# An antibody on the acidic face of a dehydratase

The surface this antibody covers is mostly helical, formed by a stretch near the target's N-terminus and another near its C-terminus. It is rich in glutamate and aspartate, with a few hydrophobic side chains among them. The target is a putative pterin-4-alpha-carbinolamine dehydratase from Bacillales, and the binder is an antibody Fv.

Target sequence: MERLSDEQIEIELENLANWKLVDEKWIRRRYKFKDYLNGVEFVRKVAEYAEGKNHHPNIAIDYKVVTLKISSWEMRGLTDLDFEMAQHFDELYEEQEQ

Starting design: VH: QVQLQESGPGLVKPSETLSLTCTVSGGSISSKKSYLGWIRQPPGKGLEWIGSIVAGRLTYYNPSLKSRVTISVDTSKNQFSLKMNSMTAADTAVYYCARGELPGGGGRGSYSRYSFEYWGQGTLVTVSS VL: QSALTQPPSVSGAPGQRVAISCTGSSANSGYFSYVHWYQQLPRTAPKLLIYGSRRRPSGVPDRFSGSQSGTSASLVITGLQPEDEADYFCQSYLLNQRALVFGTGTKVTVL

In silico complex, binder last:
């Protein structure tokens, strides 16, 4: 897996709503939910997907807000996999009840 | 509606450089979501990806061809081009240009990433002495 | 030599079901992105048939369906029609190589 350049990251972030570069080498999004347990169900789906990819985001649940943060630590930066997974997390969010 | 048309010579001598141009209508080639590619197909054989350009800026090449391929853009003419050096008989093929779009944020349609929705009609390039 | 292998041909009678496999090399396990499928009628350019492993563009009949599990993907045609006789190619993106790869291609013959 190859680490992305700053220009590659710029283009990828312009094509992702609500994801931001944080802590130099991470991308993060916060997801809001109307019901707390819908956020927990979202996390379950995220975890199953991440396990299948053998690549895992940091997950925080703050009541009705779920924060996902992902990086390719072994590459000391971001890779194509991070952005593919971020996009899939957005699809999971759009597909379910919030 | 997006349309693509390849143009260039149909005959190239061995060791010479192929130069093809794809003219795009109905969409800007420098759009942030623009994904443009060159694909070839030898007669009776399968499809081989040559290379792509993302957002009119970033080029990616098939590792097996990278040493002799250059993809470039001319935004003023809404065209992108392929140069392939050191042509041999094995490079005889129909050459296609194609376009897909990178999906936007917000989740919907993301599954179309790196697909090619629009194709030119193709142009046969024969490498013969 | 392609990282995605398909059977060279499959056949079926009108109305039958055919399936086309698209199998990734074990060396690239875990690095394949979504699988897309293209139909290529004789002497024409490829046409996007399935994207995102299972989604159909507008205008593609629902008798075409796709699926993906790990490094393997499948295209299924139910209710096979004479006009489905064509070449079919899968395609993916290799995340570790930043490269597109097309499958070896499958000719579907309608008997």
């Amino acid at each position: 897996m190859e680490r992305l350049s700053d220009e590659q990251i710029e283009i990828e972030l312009e094509n992702l709503a609500n994801w931001k570069l944080v802590d130099e080498k991470w991308i993060r999004r916060r997801y809001k939910f109307k019901d707390y347990l819908n956020g927990v169900e979202f996390v379950r789906k995220v975890a199953e997907y991440a396990e299948g990819k053998n690549h895992h985001p940091n997950i925080a649940i703050d009541y009705k807000v779920v924060t996902l943060k992902i990086s390719s630590w072994e590459m000391r930066g971001l890779t194509d996999l991070d952005f593919e997974m971020a996009q899939h997390f957005d699809e999971l969010y759009e597909e379910q009840e919030q | 509606q997006v349309q693509l048309q390849e143009s260039g010579p149909g005959l190239v001598k061995p060791s010479e450089t192929l130069s093809l141009t794809c003219t795009v209508s109905g969409g800007s080639i420098s759009s942030k979501k623009s994904y443009l590619g060159w694909i070839r197909q030898p007669p009776g054989k399968g499809l081989e990806w040559i290379g792509s350009i993302v957002a009119g800026r970033l080029t990616y090449y098939n590792p097996s061809l990278k040493s002799r391929v250059t993809i470039s853009v001319d935004t003023s003419k809404n065209q992108f081009s392929l140069k392939m050096n050191s042509m041999t008989a094995a490079d005889t093929a129909v050459y296609y240009c194609a376009r897909g779009e990178l999906p936007g944020g917000g989740g919907r349609g993301s599954y179309s990433r790196y697909s090619f929705e629009y194709w030119g009609q193709g142009t046969l390039v024969t490498v013969s002495s | 030599q392609s990282a995605l292998t398909q059977p060279p041909s499959v056949s079926g009678a009108p109305g039958q079901r055919v399936a086309i496999s698209c199998t990734g090399s074990s060396a690239n396990s875990g690095y394949f992105s979504y699988v897309h499928w293209y139909q290529q009628l004789p002497r024409t350019a490829p046409k996007l048939l399935i994207y995102g492993s299972r989604r159909r563009p507008s205008g593609v009949p629902d008798r075409f369906s796709g699926s993906q599990s790990g490094t393997s993907a499948s295209l299924v045609i139910t209710g096979l029609q004479p006009e489905d006789e064509a070449d079919y190619f899968c395609q993916s993106y290799l995340l570790n190589q930043r490269a597109l790869v097309f499958g070896t291609g499958t000719k579907v013959t309608v008997l």

The structures here are computed, and every change in binding is a model's prediction about the interface rather than a measurement. Numbering runs sequentially along each chain, without an antibody numbering scheme. Antibody residues are marked heavy or light, and unmarked residues are the target's.

## Heavy CDR3 and the C-terminal helix

Is binding impaired by heavy Gly109 to Asn with light Arg55 to Lys? No, it's predicted to be preserved. In light CDR2, lysine keeps the salt bridge that arginine makes with Glu95, so either positive side chain seems to serve. The glycine, in heavy CDR3, only grazes Glu91, and asparagine finds no lasting partner. The starting design remains the current lead.

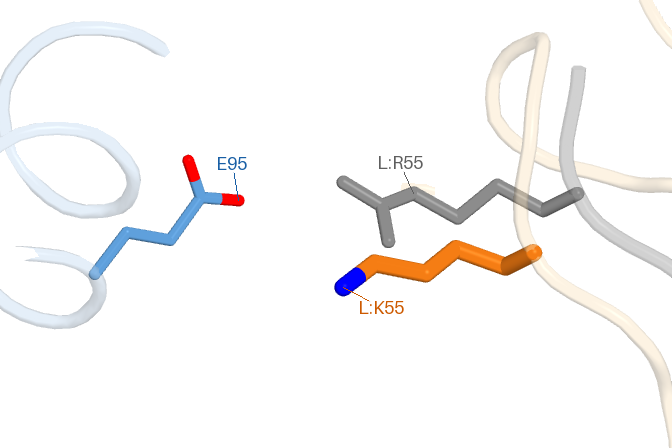
Light Arg55 to Lys beside Glu95, with the old side chain gray, the new one orange and target residues blue, as in all the close-ups. Here and below, any dashes link polar atoms that lie close in one sampled model; the text counts only contacts that most of the models share.

Heavy Ser110 to Lys with light Tyr34 to Thr: good idea or bad idea? Good idea, as predicted affinity rises. The serine rests against Gln87 and Glu91, hydrogen bonding to the latter. The longer lysine reaches Glu94 for a salt bridge and makes a backbone hydrogen bond with Gln87. In light CDR1, threonine gives up tyrosine's hydrogen bond to His88. Either mutation could be responsible, and both enter the current lead.

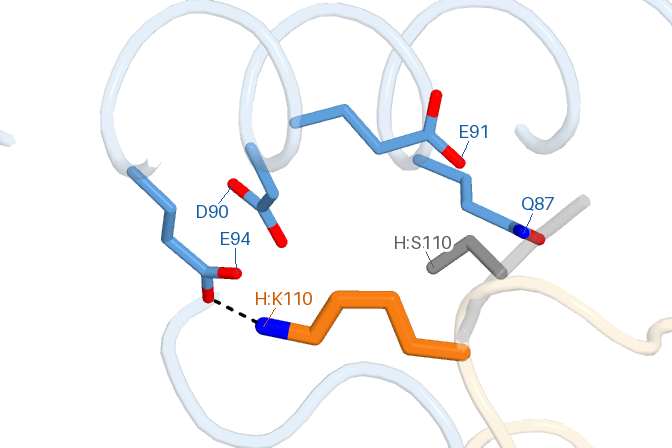
Heavy Ser110 to Lys, with Gln87, Asp90, Glu91 and Glu94.

Does a candidate with heavy Pro103 to His and heavy Arg113 to Asn gain or lose affinity? It loses a great deal in the prediction, and cannot be placed reliably on the target. In the current lead, the proline lies against Asn15, while the arginine bridges Glu12 and Glu84, one on each helix. Losing that link or the proline's stiffness could plausibly unsettle heavy CDR3.

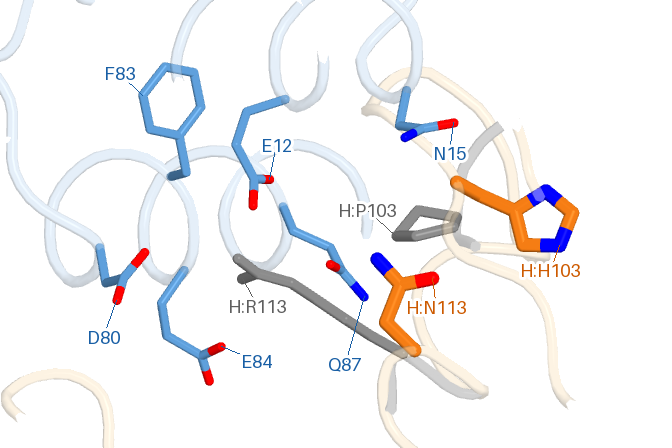
Heavy Arg113 to Asn and Pro103 to His, laid onto the earlier design's pose near Glu12, Asn15, Glu84 and Gln87.

Do light Thr34 to Ser and light Tyr93 to Gly impair binding? No, modelled binding is preserved. Serine gains a backbone hydrogen bond with Glu84, while glycine gives up tyrosine's packing and hydrogen bond at Asp80. The effects may cancel, or the tyrosine may contribute little. Neither mutation is kept.

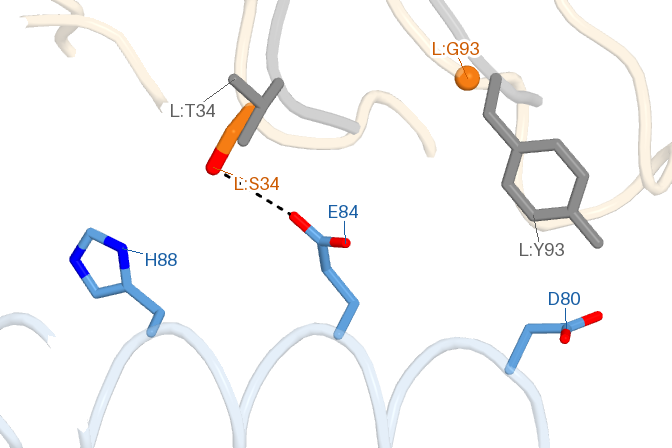
Light Thr34 to Ser and Tyr93 to Gly, with Asp80, Glu84 and His88.

Is heavy Ser31 to Phe with heavy Lys110 to Thr a good idea? It's neither good nor bad, since computed binding holds steady. Heavy position 31 has no stable target contact with either residue. Threonine drops the salt bridge to Glu94 and only brushes Gln87 and Glu91, so that bridge looks dispensable here. The current lead keeps its serine and lysine.

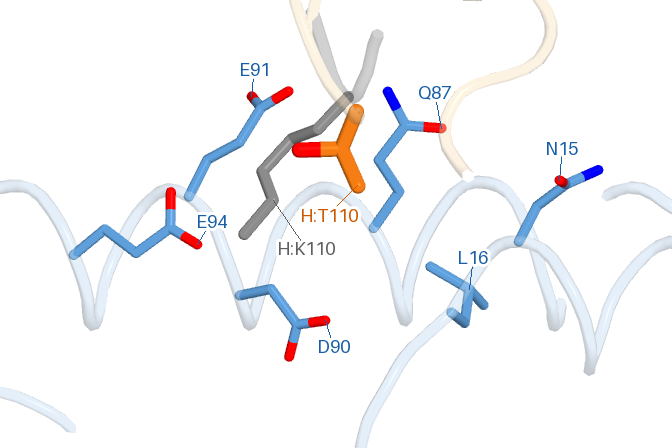
Heavy Lys110 to Thr, with Gln87, Asp90, Glu91 and Glu94.

## Light CDR3 and Asp80

Which way does affinity move with light Thr34 to Asn and light Arg98 to Thr? Down, according to the prediction. Light position 34 makes only glancing contacts before and after. The arginine lies against Asp80, which the short, neutral threonine hardly reaches. That is the likelier cause, though the pairing leaves it uncertain, and the candidate is dropped.

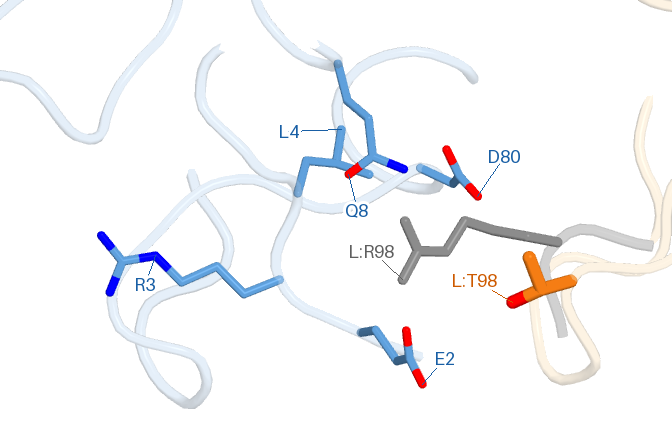
Light Arg98 to Thr, with Glu2, Gln8 and Asp80.

Is binding impaired by light Tyr93 to Arg? Not at all; it's predicted to be enhanced. Tyrosine's packing and hydrogen bond at Asp80 give way to a salt bridge, and heavy Lys110 picks up another with Asp90. As the only mutation, the arginine earns the credit, probably because a positive charge suits this acidic patch better than a neutral ring. It joins the current lead.

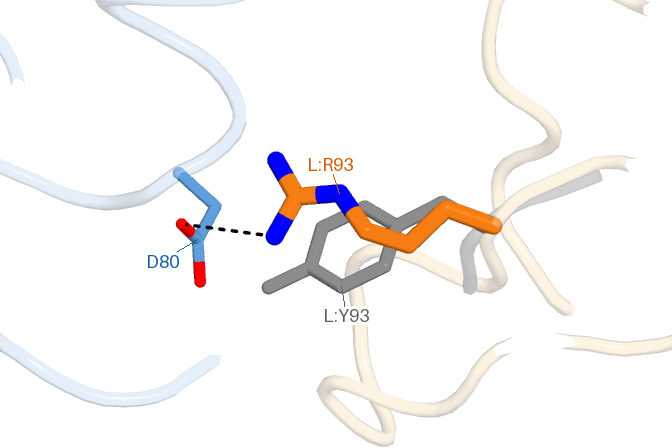
Light Tyr93 to Arg beside Asp80.

What about light Arg98 to Asn, good idea or bad? Bad idea, with predicted binding dropping sharply. In the current lead, this arginine forms salt bridges with Glu2 and Asp80 and a hydrogen bond with Gln8, tying the two ends of the target's chain to one loop. Asparagine has neither the charge nor the reach, and only skims Gln8 and Asp80. This single mutation also supports the suspicion about threonine at the same position. The arginine stays.

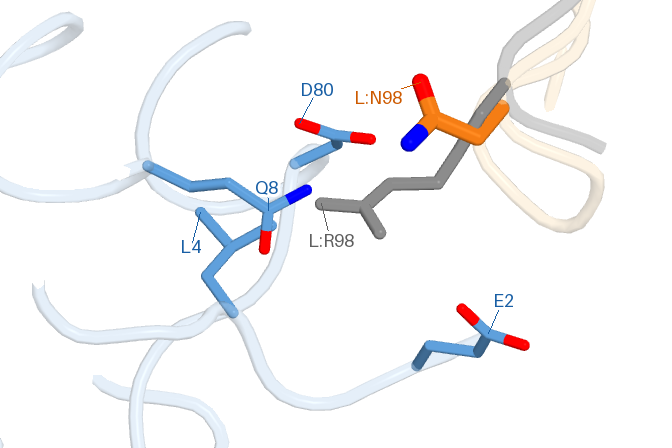
Light Arg98 to Asn, with Glu2, Leu4, Gln8 and Asp80.

## The N-terminal helix and the flanking loops

Does the candidate with heavy Lys32 to Arg and light Phe32 to Tyr gain or lose affinity? It gains predicted affinity. In heavy CDR1, the lysine hovers near Glu10 and Glu14, whereas arginine forms salt bridges with both, perhaps because its broad guanidinium group spans them more easily. In light CDR1, a faint contact with Lys53 becomes a backbone hydrogen bond. Both mutations carry forward, with their separate contributions unknown.

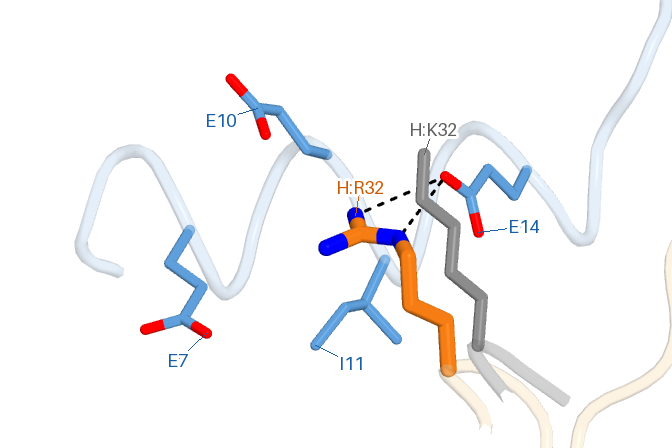
Heavy Lys32 to Arg, with Glu7, Glu10, Ile11 and Glu14.

Is binding impaired by heavy Leu58 to Trp, light Arg55 to His and light Asn96 to Ser? Yes, severely in the model. Tryptophan sits more fully against Glu7, Gln8 and Ile11 than leucine does, and light position 96 stays at the fringe of Met1. But histidine, shorter and mostly uncharged, loses arginine's salt bridges to Glu91 and Glu95. Since lysine was tolerated there, lost charge is a reasonable suspect. All three are discarded.

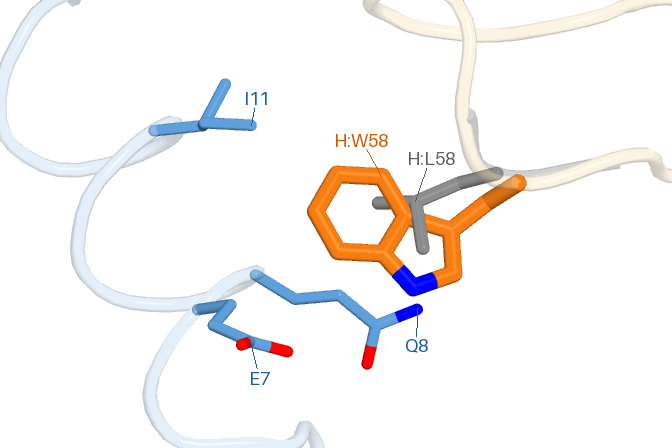
Heavy Leu58 to Trp, with Glu7, Gln8 and Ile11.

Heavy Gly100 to Asn, heavy Lys110 to Ser and light Thr34 to Tyr: good idea or bad? Bad idea; computed binding falls steeply. Heavy position 100 stays out of steady contact. Serine loses lysine's bridges to Asp90 and Glu94, while tyrosine trades a backbone hydrogen bond with Glu84 for contacts with Gln87, His88 and Glu91. Two of these mutations undo an earlier gain, although threonine's neutral showing at heavy position 110 cautions against blaming charge alone. The current lead stands.

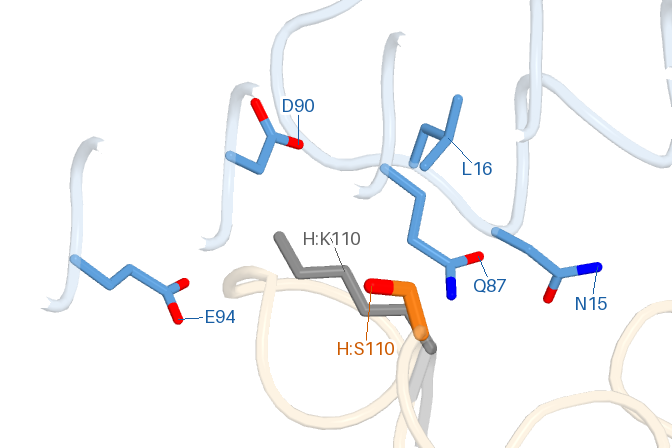
Heavy Lys110 to Ser, with Leu16, Gln87, Asp90 and Glu94.

Is affinity gained or lost with heavy Arg32 to Tyr and light Arg54 to Thr? Much of it is lost in the prediction. Tyrosine fits against Ile11 and Glu14 and hydrogen bonds with Glu10 and Asn15, but the salt bridges to Glu10 and Glu14 are gone. In light CDR2, threonine abandons arginine's bridges to Glu91 and Glu95. Added packing apparently cannot make up for removing two positive charges, and neither mutation survives.

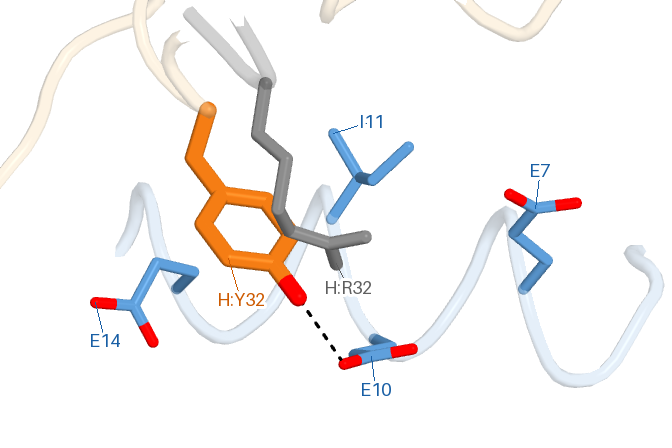
Heavy Arg32 to Tyr, with Glu7, Glu10, Ile11 and Glu14.

Do heavy Lys110 to Ser and light Arg93 to Tyr impair binding? Yes, modelled binding is greatly impaired. Both restore starting residues. Serine lets go of Asp90 and Glu94, and tyrosine swaps the salt bridge at Asp80 for packing and a hydrogen bond. The result agrees with light Arg93's earlier gain on its own, though the serine may add to the damage. The current lead keeps both charges.

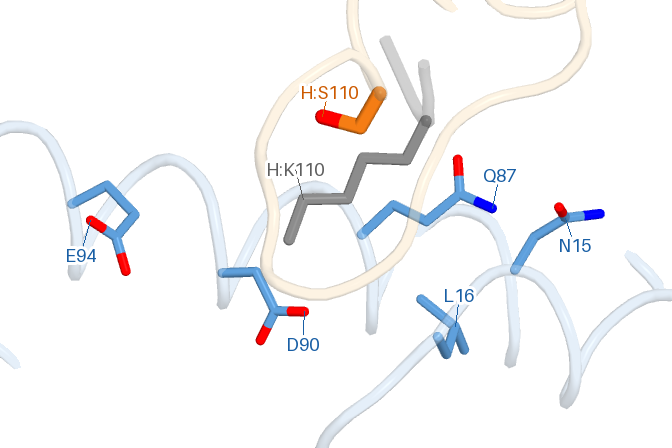
Heavy Lys110 to Ser, with Asn15, Gln87, Asp90 and Glu94.

Would heavy Arg57 to Tyr with heavy Leu102 to Phe be a good idea or a bad one? Neither, really, as predicted binding holds steady. In heavy CDR2, tyrosine rests against Glu7 in place of a salt bridge. Phenylalanine settles onto Ile11, which leucine only brushes. That hydrophobic contact may offset the lost charge, or this bridge may matter little. The pair is not adopted.

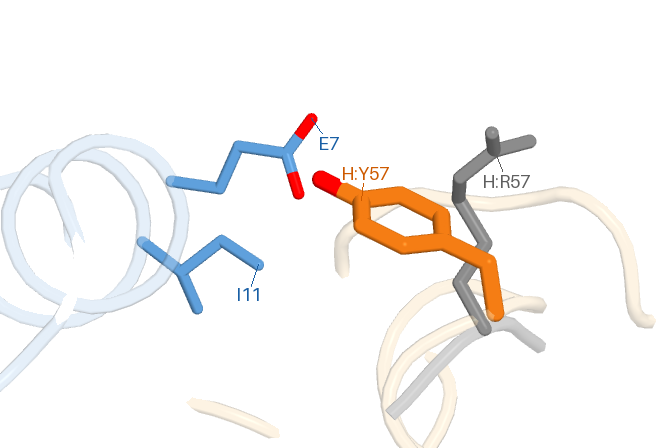
Heavy Arg57 to Tyr, with Glu7 and Ile11.

Does affinity rise or fall with heavy Tyr35 to Phe, heavy Gly100 to Asn and light Arg54 to Lys? It rises in the model. Neither heavy position touches the target steadily, before or after. Lysine keeps the bridge to Glu95 but loses the one to Glu91, while elsewhere heavy Arg32 settles against Glu14 and light Arg93 bridges to Glu84. The mutated residues' own contacts don't explain the gain. All three pass into the current lead.

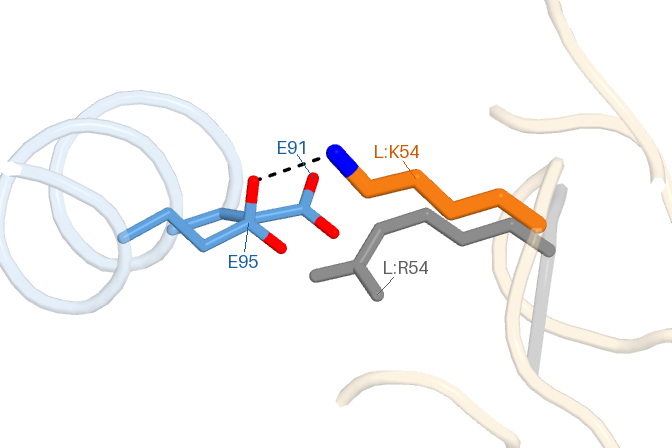
Light Arg54 to Lys, with Glu91 and Glu95.

## Around Gln8, Glu12 and the Met1 patch

Is binding impaired by heavy Tyr60 to Glu, heavy Tyr114 to Val and light Leu95 to Phe? Yes, the predicted loss is large, and the antibody shifts on the target. The tyrosines' hydrogen bonds, to Gln8 and Glu12 respectively, disappear, and glutamate brings negative charge toward an acidic surface. Phenylalanine keeps leucine's contacts with Asp80, Leu81 and Glu84 and adds Met1, though its bulk could contribute to the shift. None is kept.

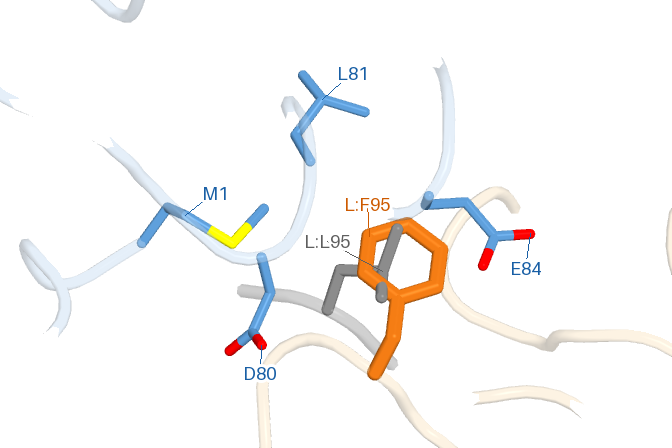
Light Leu95 to Phe, with Met1, Asp80, Leu81 and Glu84.

Light Arg93 to Ser, light Asn96 to Asp and light Arg98 to Tyr: good idea or bad? Bad idea; predicted binding collapses, leaving no trustworthy pose. In the current lead, light Arg93 pairs with Glu84, light Arg98 pairs with Glu2 and Asp80, and light Asn96 grazes Met1. Removing both arginines and adding an acid probably spoils this loop's charge match with the target. The candidate is set aside.

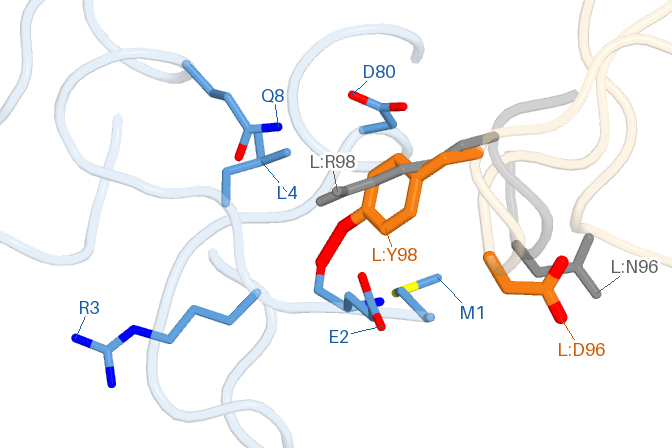
Light Arg98 to Tyr and Asn96 to Asp, with Met1, Glu2, Gln8 and Asp80.

## What this surface asks for

The best design overall is the candidate that adds heavy Phe35, heavy Asn100 and light Lys54. It also inherits heavy Arg32 and Lys110, and light Tyr32, Thr34 and Arg93. Its predicted binding is far better than the starting design's, and its interface is modelled with confidence.

Final design: VH: QVQLQESGPGLVKPSETLSLTCTVSGGSISSRKSFLGWIRQPPGKGLEWIGSIVAGRLTYYNPSLKSRVTISVDTSKNQFSLKMNSMTAADTAVYYCARNELPGGGGRGKYSRYSFEYWGQGTLVTVSS VL: QSALTQPPSVSGAPGQRVAISCTGSSANSGYYSTVHWYQQLPRTAPKLLIYGSKRRPSGVPDRFSGSQSGTSASLVITGLQPEDEADYFCQSRLLNQRALVFGTGTKVTVL

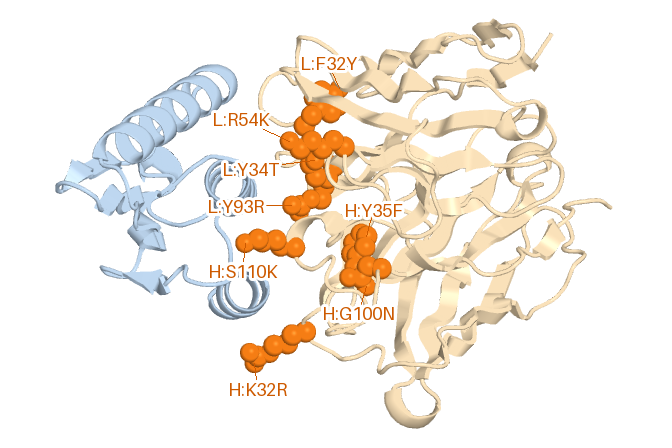
The whole final complex, with the target pale blue, the binder pale orange and side chains that differ from the start as orange spheres.

Above all, the predictions favor long, positive side chains facing the target's acids. The firmest evidence, from single mutations, is for light Arg98, which spans Glu2 and Asp80, and light Arg93, which pairs with Asp80 or Glu84. Combined mutations support heavy Arg32 at Glu10 and Glu14, heavy Arg113 at Glu12, and arginine or lysine at light positions 54 and 55 near Glu91 and Glu95. Heavy Lys110 reaches Asp90 and Glu94, though one candidate tolerates threonine there, just as another tolerates tyrosine for heavy Arg57.

Around these charges, the models favor keeping heavy Tyr60 and Tyr114 for hydrogen bonds to Gln8 and Glu12, light Leu95 against Leu81, and a small polar residue at light position 34 beside Glu84. They argue against short, neutral replacements for the key arginines, against new acids near this surface, and against counting on aromatic packing to make up for several lost salt bridges.